Point mutations in a minibinder against a putative restriction endonuclease

The target was a putative restriction endonuclease domain-containing protein from the PVC group of bacteria, and the sequence used may be only one domain of it. The site lay near the N-terminus of that sequence, across a helix, a short strand and the neighboring loops.

Target sequence: MSALPSSPLVSVEEYLAGEAVAEQKHEYVGGMIYMMAGGRNRHHRIATNAVATLHAGLRGQRCAAFNSDTKVRVRSTPKTRFYYPDAMVVCEPNPEDDVFQDQPVVIVEVLSESTRRVDEGEKRDAYLTIPSLRVLLLVEPERPRVSVDRRGSDGGFERSWREGEDAVVALPELGSELPLRELYAA

Starting minibinder, 64 residues: METVKVPALMKENGKAEWQPVTVALDPKNATKEGDKITYRSNGIMVMLDKDGKPIASERIEAEQ

This is the structural model for those sequences.
Amino acid sequence: MSALPSSPLVSVEEYLAGEAVAEQKHEYVGGMIYMMAGGRNRHHRIATNAVATLHAGLRGQRCAAFNSDTKVRVRSTPKTRFYYPDAMVVCEPNPEDDVFQDQPVVIVEVLSESTRRVDEGEKRDAYLTIPSLRVLLLVEPERPRVSVDRRGSDGGFERSWREGEDAVVALPELGSELPLRELYAA
Amino acid sequence: METVKVPALMKENGKAEWQPVTVALDPKNATKEGDKITYRSNGIMVMLDKDGKPIASERIEAEQ
Repeated sequence: MSALPSSPLVSVEEYLAGEAVAEQKHEYVGGMIYMMAGGRNRHHRIATNAVATLHAGLRGQRCAAFNSDTKVRVRSTPKTRFYYPDAMVVCEPNPEDDVFQDQPVVIVEVLSESTRRVDEGEKRDAYLTIPSLRVLLLVEPERPRVSVDRRGSDGGFERSWREGEDAVVALPELGSELPLRELYAA
Repeated sequence: METVKVPALMKENGKAEWQPVTVALDPKNATKEGDKITYRSNGIMVMLDKDGKPIASERIEAEQ
């Protein structure tokens, strides 16, 4: 009896085990591994500002903000995916010993100049399938402009934009807000 | 022939380990999709961007 051929695809278990000891982060899409490019200081500054502002606004609340080192697991798509959002807020967190979160309420992604732009539509669509997700923010790094996908009462998402340093993204879902001046602060 | 080294998640002794894998950039085995080119060698598919930088990989079955 011949041995069954091993699967050529990287499994979720293999991905997670490898990622635990990896020297750099990788995104995972159903067996495909994407190498995450390093970002510019501008990207990292905006991501840091997003986490800091969300964290401050959540003081005393049940929800918590997580930075870009926390994975989100997307199981609502046909193939399981793992991403590292630049910021996310979770109100029913996974156990502390888990290495990912399943139930983000808010996700913030700072857009990149890299080839990841090709997948931004697909990544956005994957995020919007997550049942817990209320708000997805796509932040432009080069100018004060934020795309807002917000889940309405019918369960569907509506897209809007906020633009300019004086604009504010309201986050009534968290009893909070995210001023663009704070996001883009030097 | 030009090559590229990419980290790939391979099994060693029943455990998953990151290993450097050399992938030959043989034009005869290239597949183009827009600005991206994919090469296959040594049980790995690698995708390069327009500047020749590796951006994704996938483990594939080795050819016999």

All structures and binding outcomes described here came from computation, and none was measured. Each mutant carried one mutation and was compared with the template, meaning the best design up to that point. The first template was the starting minibinder, which could not be placed on the target with confidence.

1. Histidine in place of Ile55 was disfavored by the calculation. This position lay in the binder's sixth strand. Neither the mutant nor the template had a dependable pose, so there were no contacts from which to explain the difference. Isoleucine stayed.

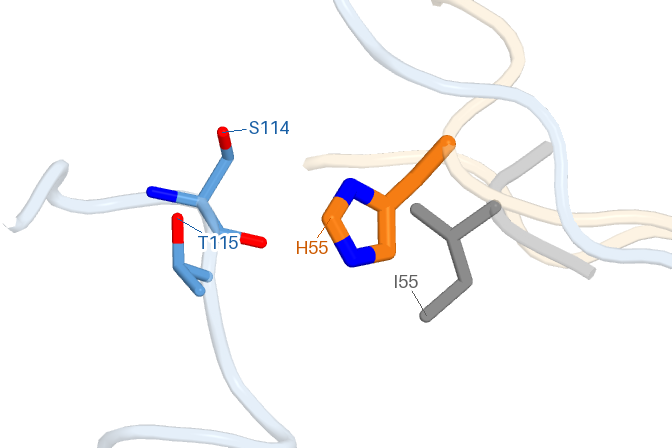
Histidine (orange) in place of binder Ile55 (gray), with target Ser114 and Thr115 in blue. In every panel, a dashed line is a polar contact in that particular model; the description keeps to bonds found in a majority of the models.

2. Valine in place of Ala16, in the binder's second strand, was strongly favored, and this mutant became the template. With alanine there had been no reliable pose, whereas now the binder settled on the target with Val16 against Glu14 of the target's helix. Valine offers more nonpolar surface to the methylene groups of a glutamate and also suits a strand better than alanine does. Either property may have helped.

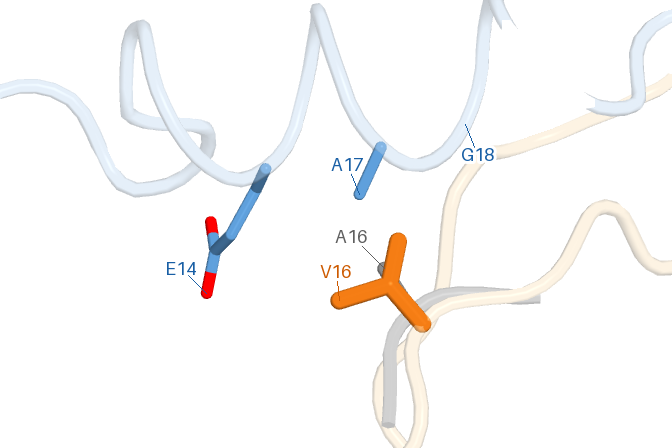
Valine in place of binder Ala16, with target Glu14, Ala17 and Gly18.

3. Methionine in place of Ile55 was favored by the calculation and carried forward. Both residues made the same backbone-to-backbone hydrogen bond with target Met35, so the contacts did not explain the gain. The flexible, unbranched side chain may simply have fitted this template more easily.

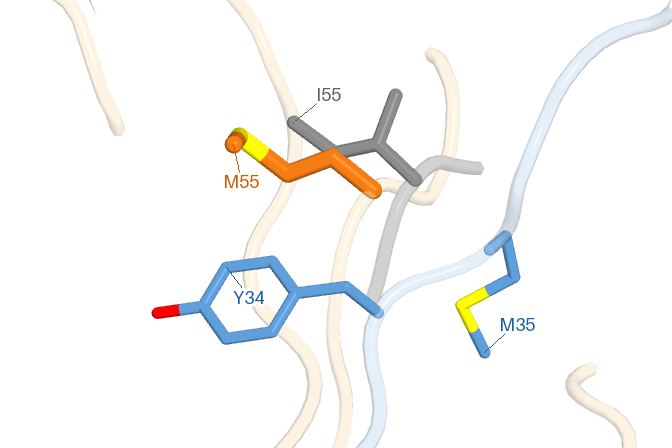
Methionine in place of binder Ile55, with target Tyr34 and Met35.

4. Tyrosine in place of Trp18 was heavily disfavored. From the second strand, tryptophan had lain against target Gly18, Ala22, His26 and Ile33 and hydrogen-bonded to the Gly18 backbone. Tyrosine touched the same residues but bonded to His26 instead. Elsewhere, binder Met55 gained packing against target Tyr34, and binder Arg59 lost its hydrogen bond to the backbone of target Pro8. The larger indole probably filled this patch better, with its NH placed to reach a carbonyl that tyrosine missed.

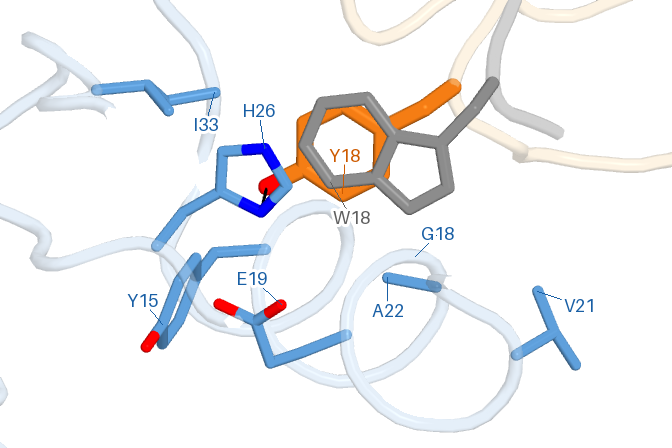
Tyrosine in place of binder Trp18, among target residues including Gly18, Ala22, His26 and Ile33.

5. With phenylalanine in place of Arg59, in the sixth strand, the design was strongly disfavored. Arginine had hydrogen-bonded to the backbone of target Pro8 and Leu9, rested against Val10 and formed a salt bridge with Glu14. The mutant had no trustworthy pose. A phenyl ring carries neither a charge nor hydrogen bond donors, which likely made it a poor partner for exposed backbone and a carboxylate.

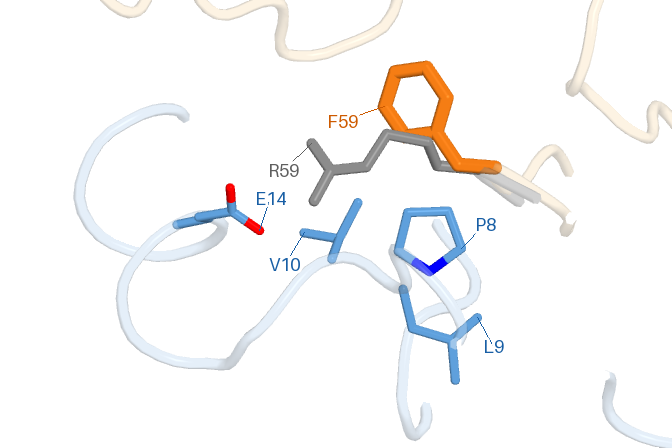
Phenylalanine in place of binder Arg59, overlaid on the template's pose, with target Pro8, Leu9, Val10 and Glu14.

6. Glutamine in place of Arg59 was also disfavored by a wide margin, and again the binder could not be placed reliably. Glutamine can donate hydrogen bonds, but it is neutral and shorter than arginine. Polarity alone therefore seemed insufficient, which pointed to arginine's reach and its salt bridge with target Glu14.

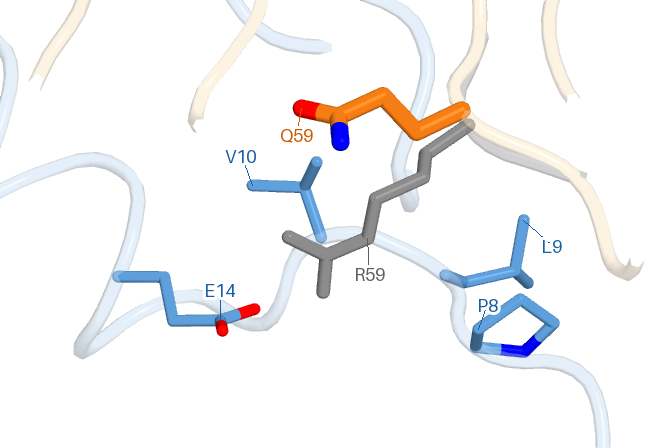
Glutamine in place of binder Arg59, overlaid on the template's pose, with target Pro8, Leu9, Val10 and Glu14.

7. Tryptophan in place of Glu61 was strongly disfavored by the calculation. The glutamate, in the loop after the sixth strand, had only grazed target Leu4 and Pro8, yet the mutant lacked a credible pose. Such light contacts did not account for so large an effect. A bulky hydrophobic group may have disturbed how the binder's tail lay beside the target's N-terminal loop.

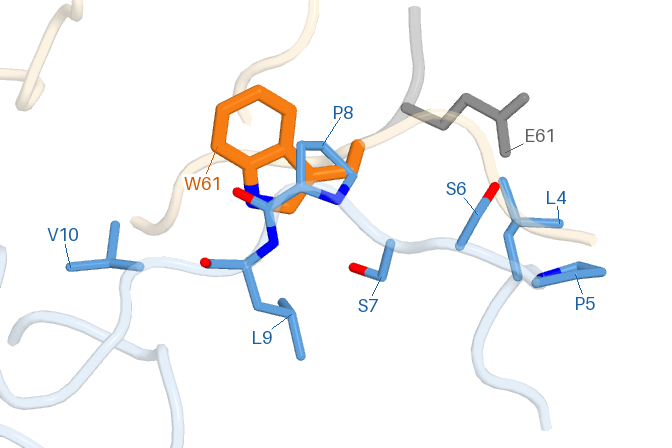
Tryptophan in place of binder Glu61, overlaid on the template's pose, with target Leu4 through Val10.

8. Asparagine in place of Glu61 was neither favored nor disfavored, and the template kept its glutamate. Where glutamate had brushed target Leu4 and Pro8, asparagine brushed only Pro8. The negative charge thus appeared dispensable, at least when the replacement was small and polar.

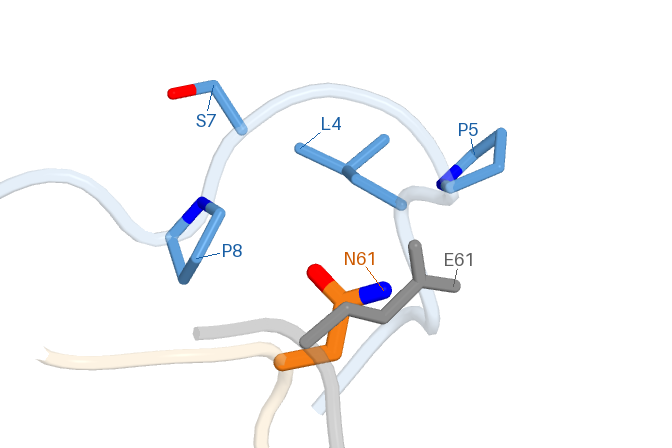
Asparagine in place of binder Glu61, with target Leu4, Pro5, Ser7 and Pro8.

9. Tyrosine in place of Glu61 left the design heavily disfavored. Glutamate's faint contacts with target Leu4 and Pro8 gave way to an uncertain placement of the whole binder. Taken with tryptophan and asparagine, this suggested that the trouble lay in adding a large, mostly nonpolar side chain, even one tipped with a hydroxyl.

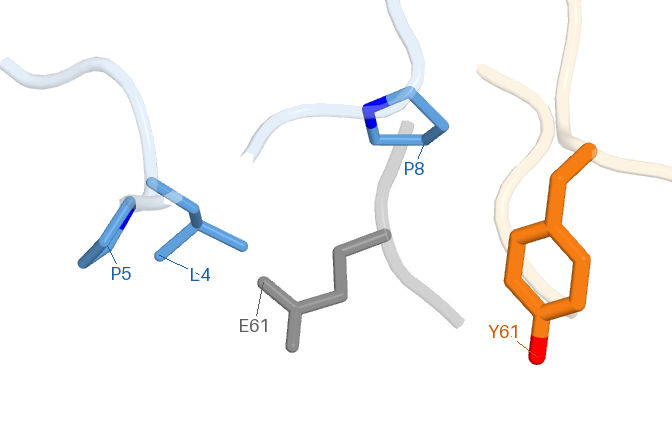
Tyrosine in place of binder Glu61, overlaid on the template's pose, with target Leu4, Pro5 and Pro8.

10. Threonine in place of Ser57 was favored, giving a new template. This sixth-strand position made a backbone-to-backbone hydrogen bond with target Ile33 both before and after. Binder Lys36 also came close to target Arg117, a pairing of like charges that would hardly be expected to help. The contacts thus left the gain unexplained, but threonine's beta branch prefers an extended backbone and may have steadied the pairing between binder and target strands.

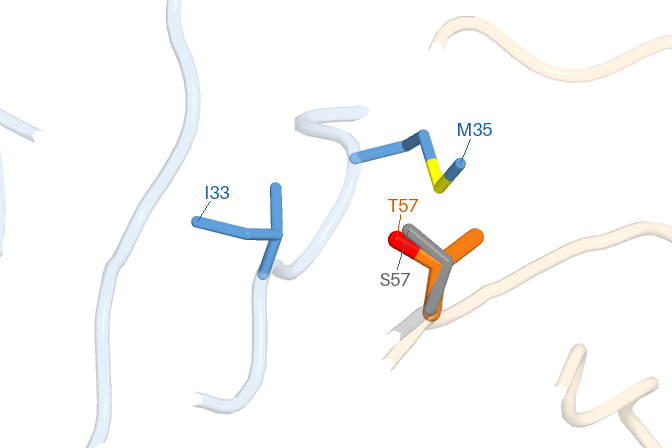
Threonine in place of binder Ser57, with target Ile33 and Met35.

11. Isoleucine in place of Met55, a return to the starting residue, made no appreciable difference to the calculation. Methionine in this template leaned on target Tyr34; isoleucine gave up that contact but kept the backbone hydrogen bond with target Met35. Methionine's earlier advantage therefore seemed to depend on the surrounding sequence. It remained in the template.

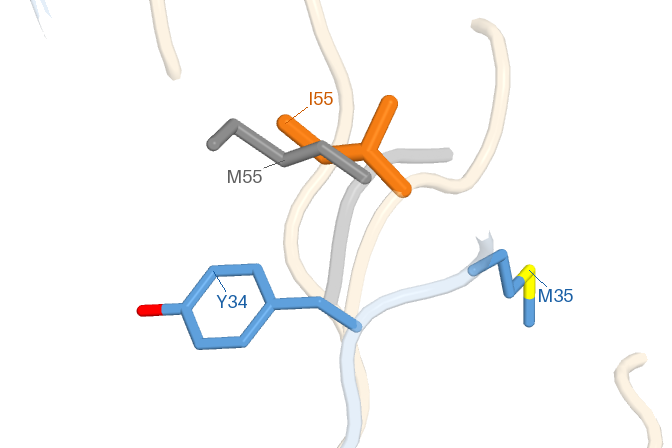
Isoleucine in place of binder Met55, with target Tyr34 and Met35.

12. Isoleucine in place of Glu58, in the sixth strand, was strongly disfavored. Glutamate had lain against target Leu9 and Met32, while isoleucine reached only Met32. The binder's own Leu9 gained contact with target Ile33, but binder Val6 came away from target Met35, and binder Met45 from target Met32. A stiff, branched hydrocarbon may have fitted badly between the target's loop and strand and shifted the surrounding packing.

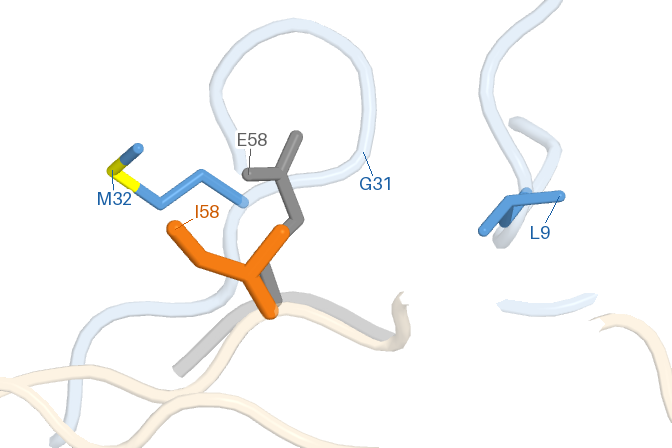
Isoleucine in place of binder Glu58, with target Leu9, Gly31 and Met32.

13. Lysine in place of Val16 was disfavored by a large margin. Valine had sat against target Glu14, and with lysine no dependable pose emerged. A positive charge near a glutamate might look attractive, but the results for alanine, valine and lysine together suggested that this position needed compact, branched, nonpolar bulk.

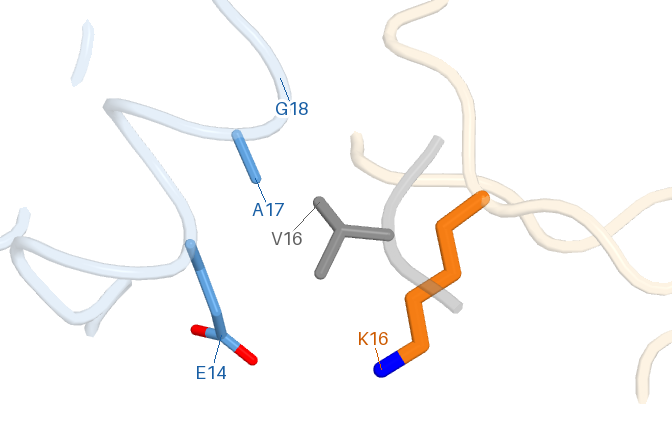
Lysine in place of binder Val16, with target Glu14, Ala17 and Gly18.

14. Leucine in place of Arg59 was heavily disfavored by the calculation, and the binder's placement became unreliable. Leucine could in principle have imitated arginine's packing against target Val10, but its side chain could offer nothing polar to the target's loop backbone or to Glu14. Aromatic, neutral polar and aliphatic replacements had now all fared alike, consistent with a need for a long, positively charged residue.

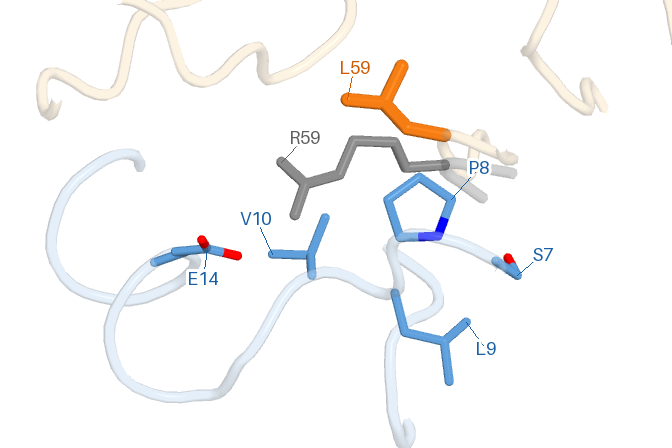
Leucine in place of binder Arg59, with target Ser7 through Val10 and Glu14.

15. With phenylalanine in place of Val6, in the binder's first strand, the mutant was strongly disfavored. Valine had made a nonpolar contact with target Met35, whereas the mutant could not be positioned with any certainty. Aromatic rings often pair well with methionine, so the likelier problem was too little room for the ring.

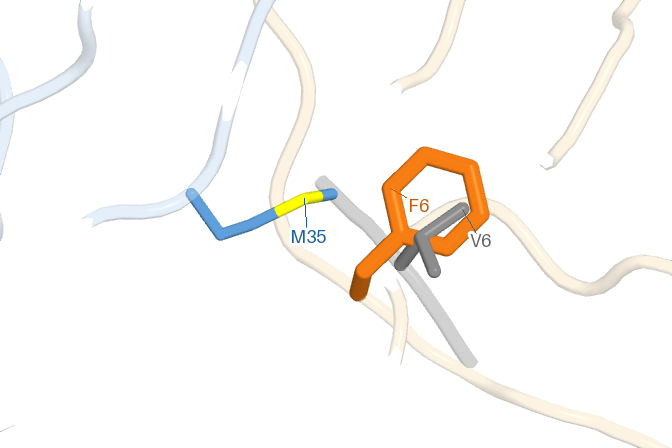
Phenylalanine in place of binder Val6, overlaid on the template's pose, with target Met35.

16. Leucine in place of Glu61 was sharply disfavored. In this template glutamate rested against target Pro8, and the mutant had no convincing pose. Leucine is much smaller than tryptophan and close to the tolerated asparagine in shape, so hydrophobic character seemed a better common explanation at this position than size alone.

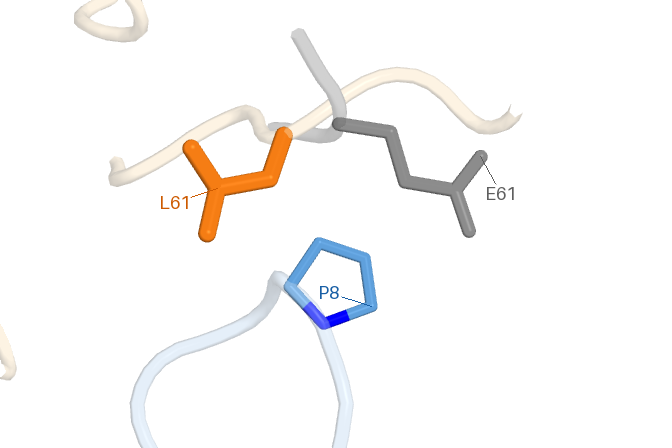
Leucine in place of binder Glu61, with target Pro8.

17. Alanine in place of Thr57 was strongly disfavored by the calculation. Threonine had paired with target Ile33 through its backbone, and although alanine has the same backbone groups, the mutant's pose was unreliable. The order of threonine, then serine, then alanine matched their usual preference for strands, so the side chain may have acted by shaping the backbone. A role for the hydroxyl was also possible.

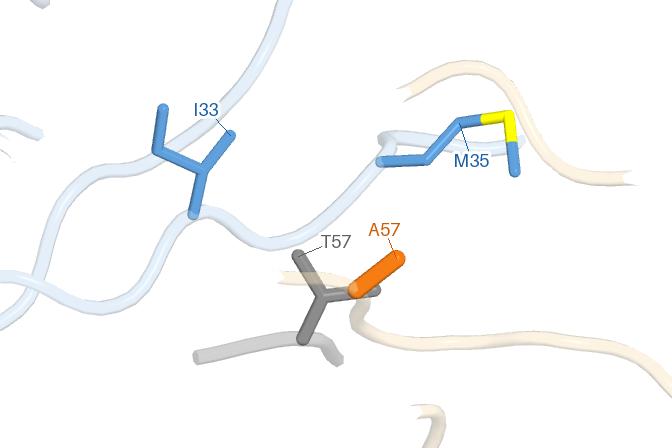
Alanine in place of binder Thr57, with target Ile33 and Met35.

18. Serine in place of Glu58 was favored and was kept. Glutamate had packed against target Leu9 and Met32; serine touched Pro8 and Met32 and hydrogen-bonded to the backbone of target Leu9 and Gly31. Binder Leu9 gained contact with target Ile33, and binder Arg40 met target Pro5 and bonded to the backbone of target Ser6. Binder Lys36 no longer sat near target Arg117, while binder Arg59 lost its packing against target Val10. A small polar residue probably let the target's loop and strand nestle closer and supplied hydrogen bonding that isoleucine's side chain could not.

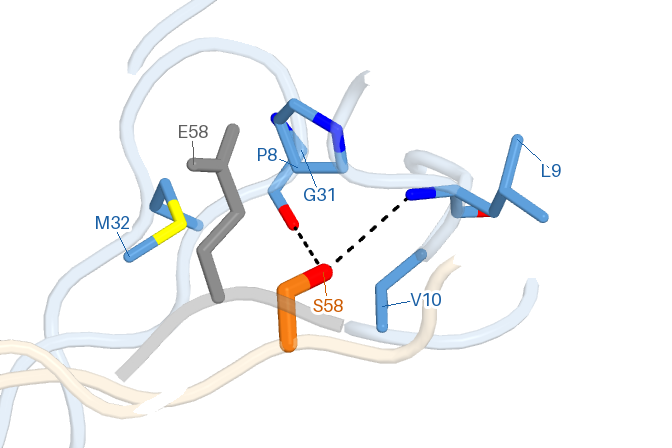
Serine in place of binder Glu58, with target Pro8, Leu9, Val10, Gly31 and Met32.

The best design overall was mutant 18, which carried valine in place of Ala16, methionine in place of Ile55, threonine in place of Ser57 and serine in place of Glu58. The calculation strongly favored it over the starting minibinder and predicted its interface with confidence.

Final sequence: METVKVPALMKENGKVEWQPVTVALDPKNATKEGDKITYRSNGIMVMLDKDGKPMATSRIEAEQ

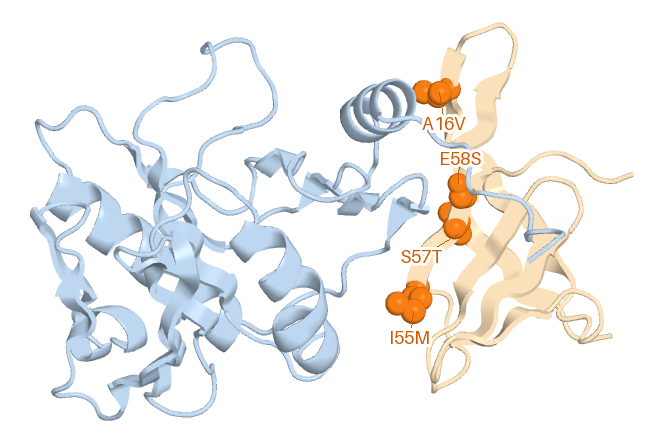
The whole final complex, with the target in pale blue, the binder in pale orange and the side chains that differ from the start as orange spheres.

For this target, the predictions favored a binder strand that paired with the target's backbone: binder Met55 with target Met35, binder Thr57 with target Ile33, and binder Arg59 with target Leu9. Along that strand, they preferred a strand-forming threonine at 57, a small hydrogen-bonding serine at 58, and arginine at 59 to reach target Glu14. Position 55 took methionine or isoleucine about equally well once Thr57 was present.

Against the target's helix, the predictions favored a compact valine at binder position 16 and tryptophan at 18, whose indole combined broad packing with a hydrogen bond to the backbone of target Gly18. A modest nonpolar residue at binder position 6 suited target Met35. The final model also had binder Lys11 in a salt bridge with target Glu14, and binder Met45 and Met47 against target Met32, though no mutant tested those positions.

The changes to avoid, according to the predictions, were replacing binder Arg59 with a neutral residue, exchanging Trp18 for tyrosine, and putting lysine at 16, phenylalanine at 6 or isoleucine at 58. Alanine was disfavored at 16 and 57, as was histidine at 55, although that last comparison lacked a reliable pose. Position 61 was best kept polar, since every hydrophobic residue tried there was strongly disfavored despite glutamate's limited contact with the target.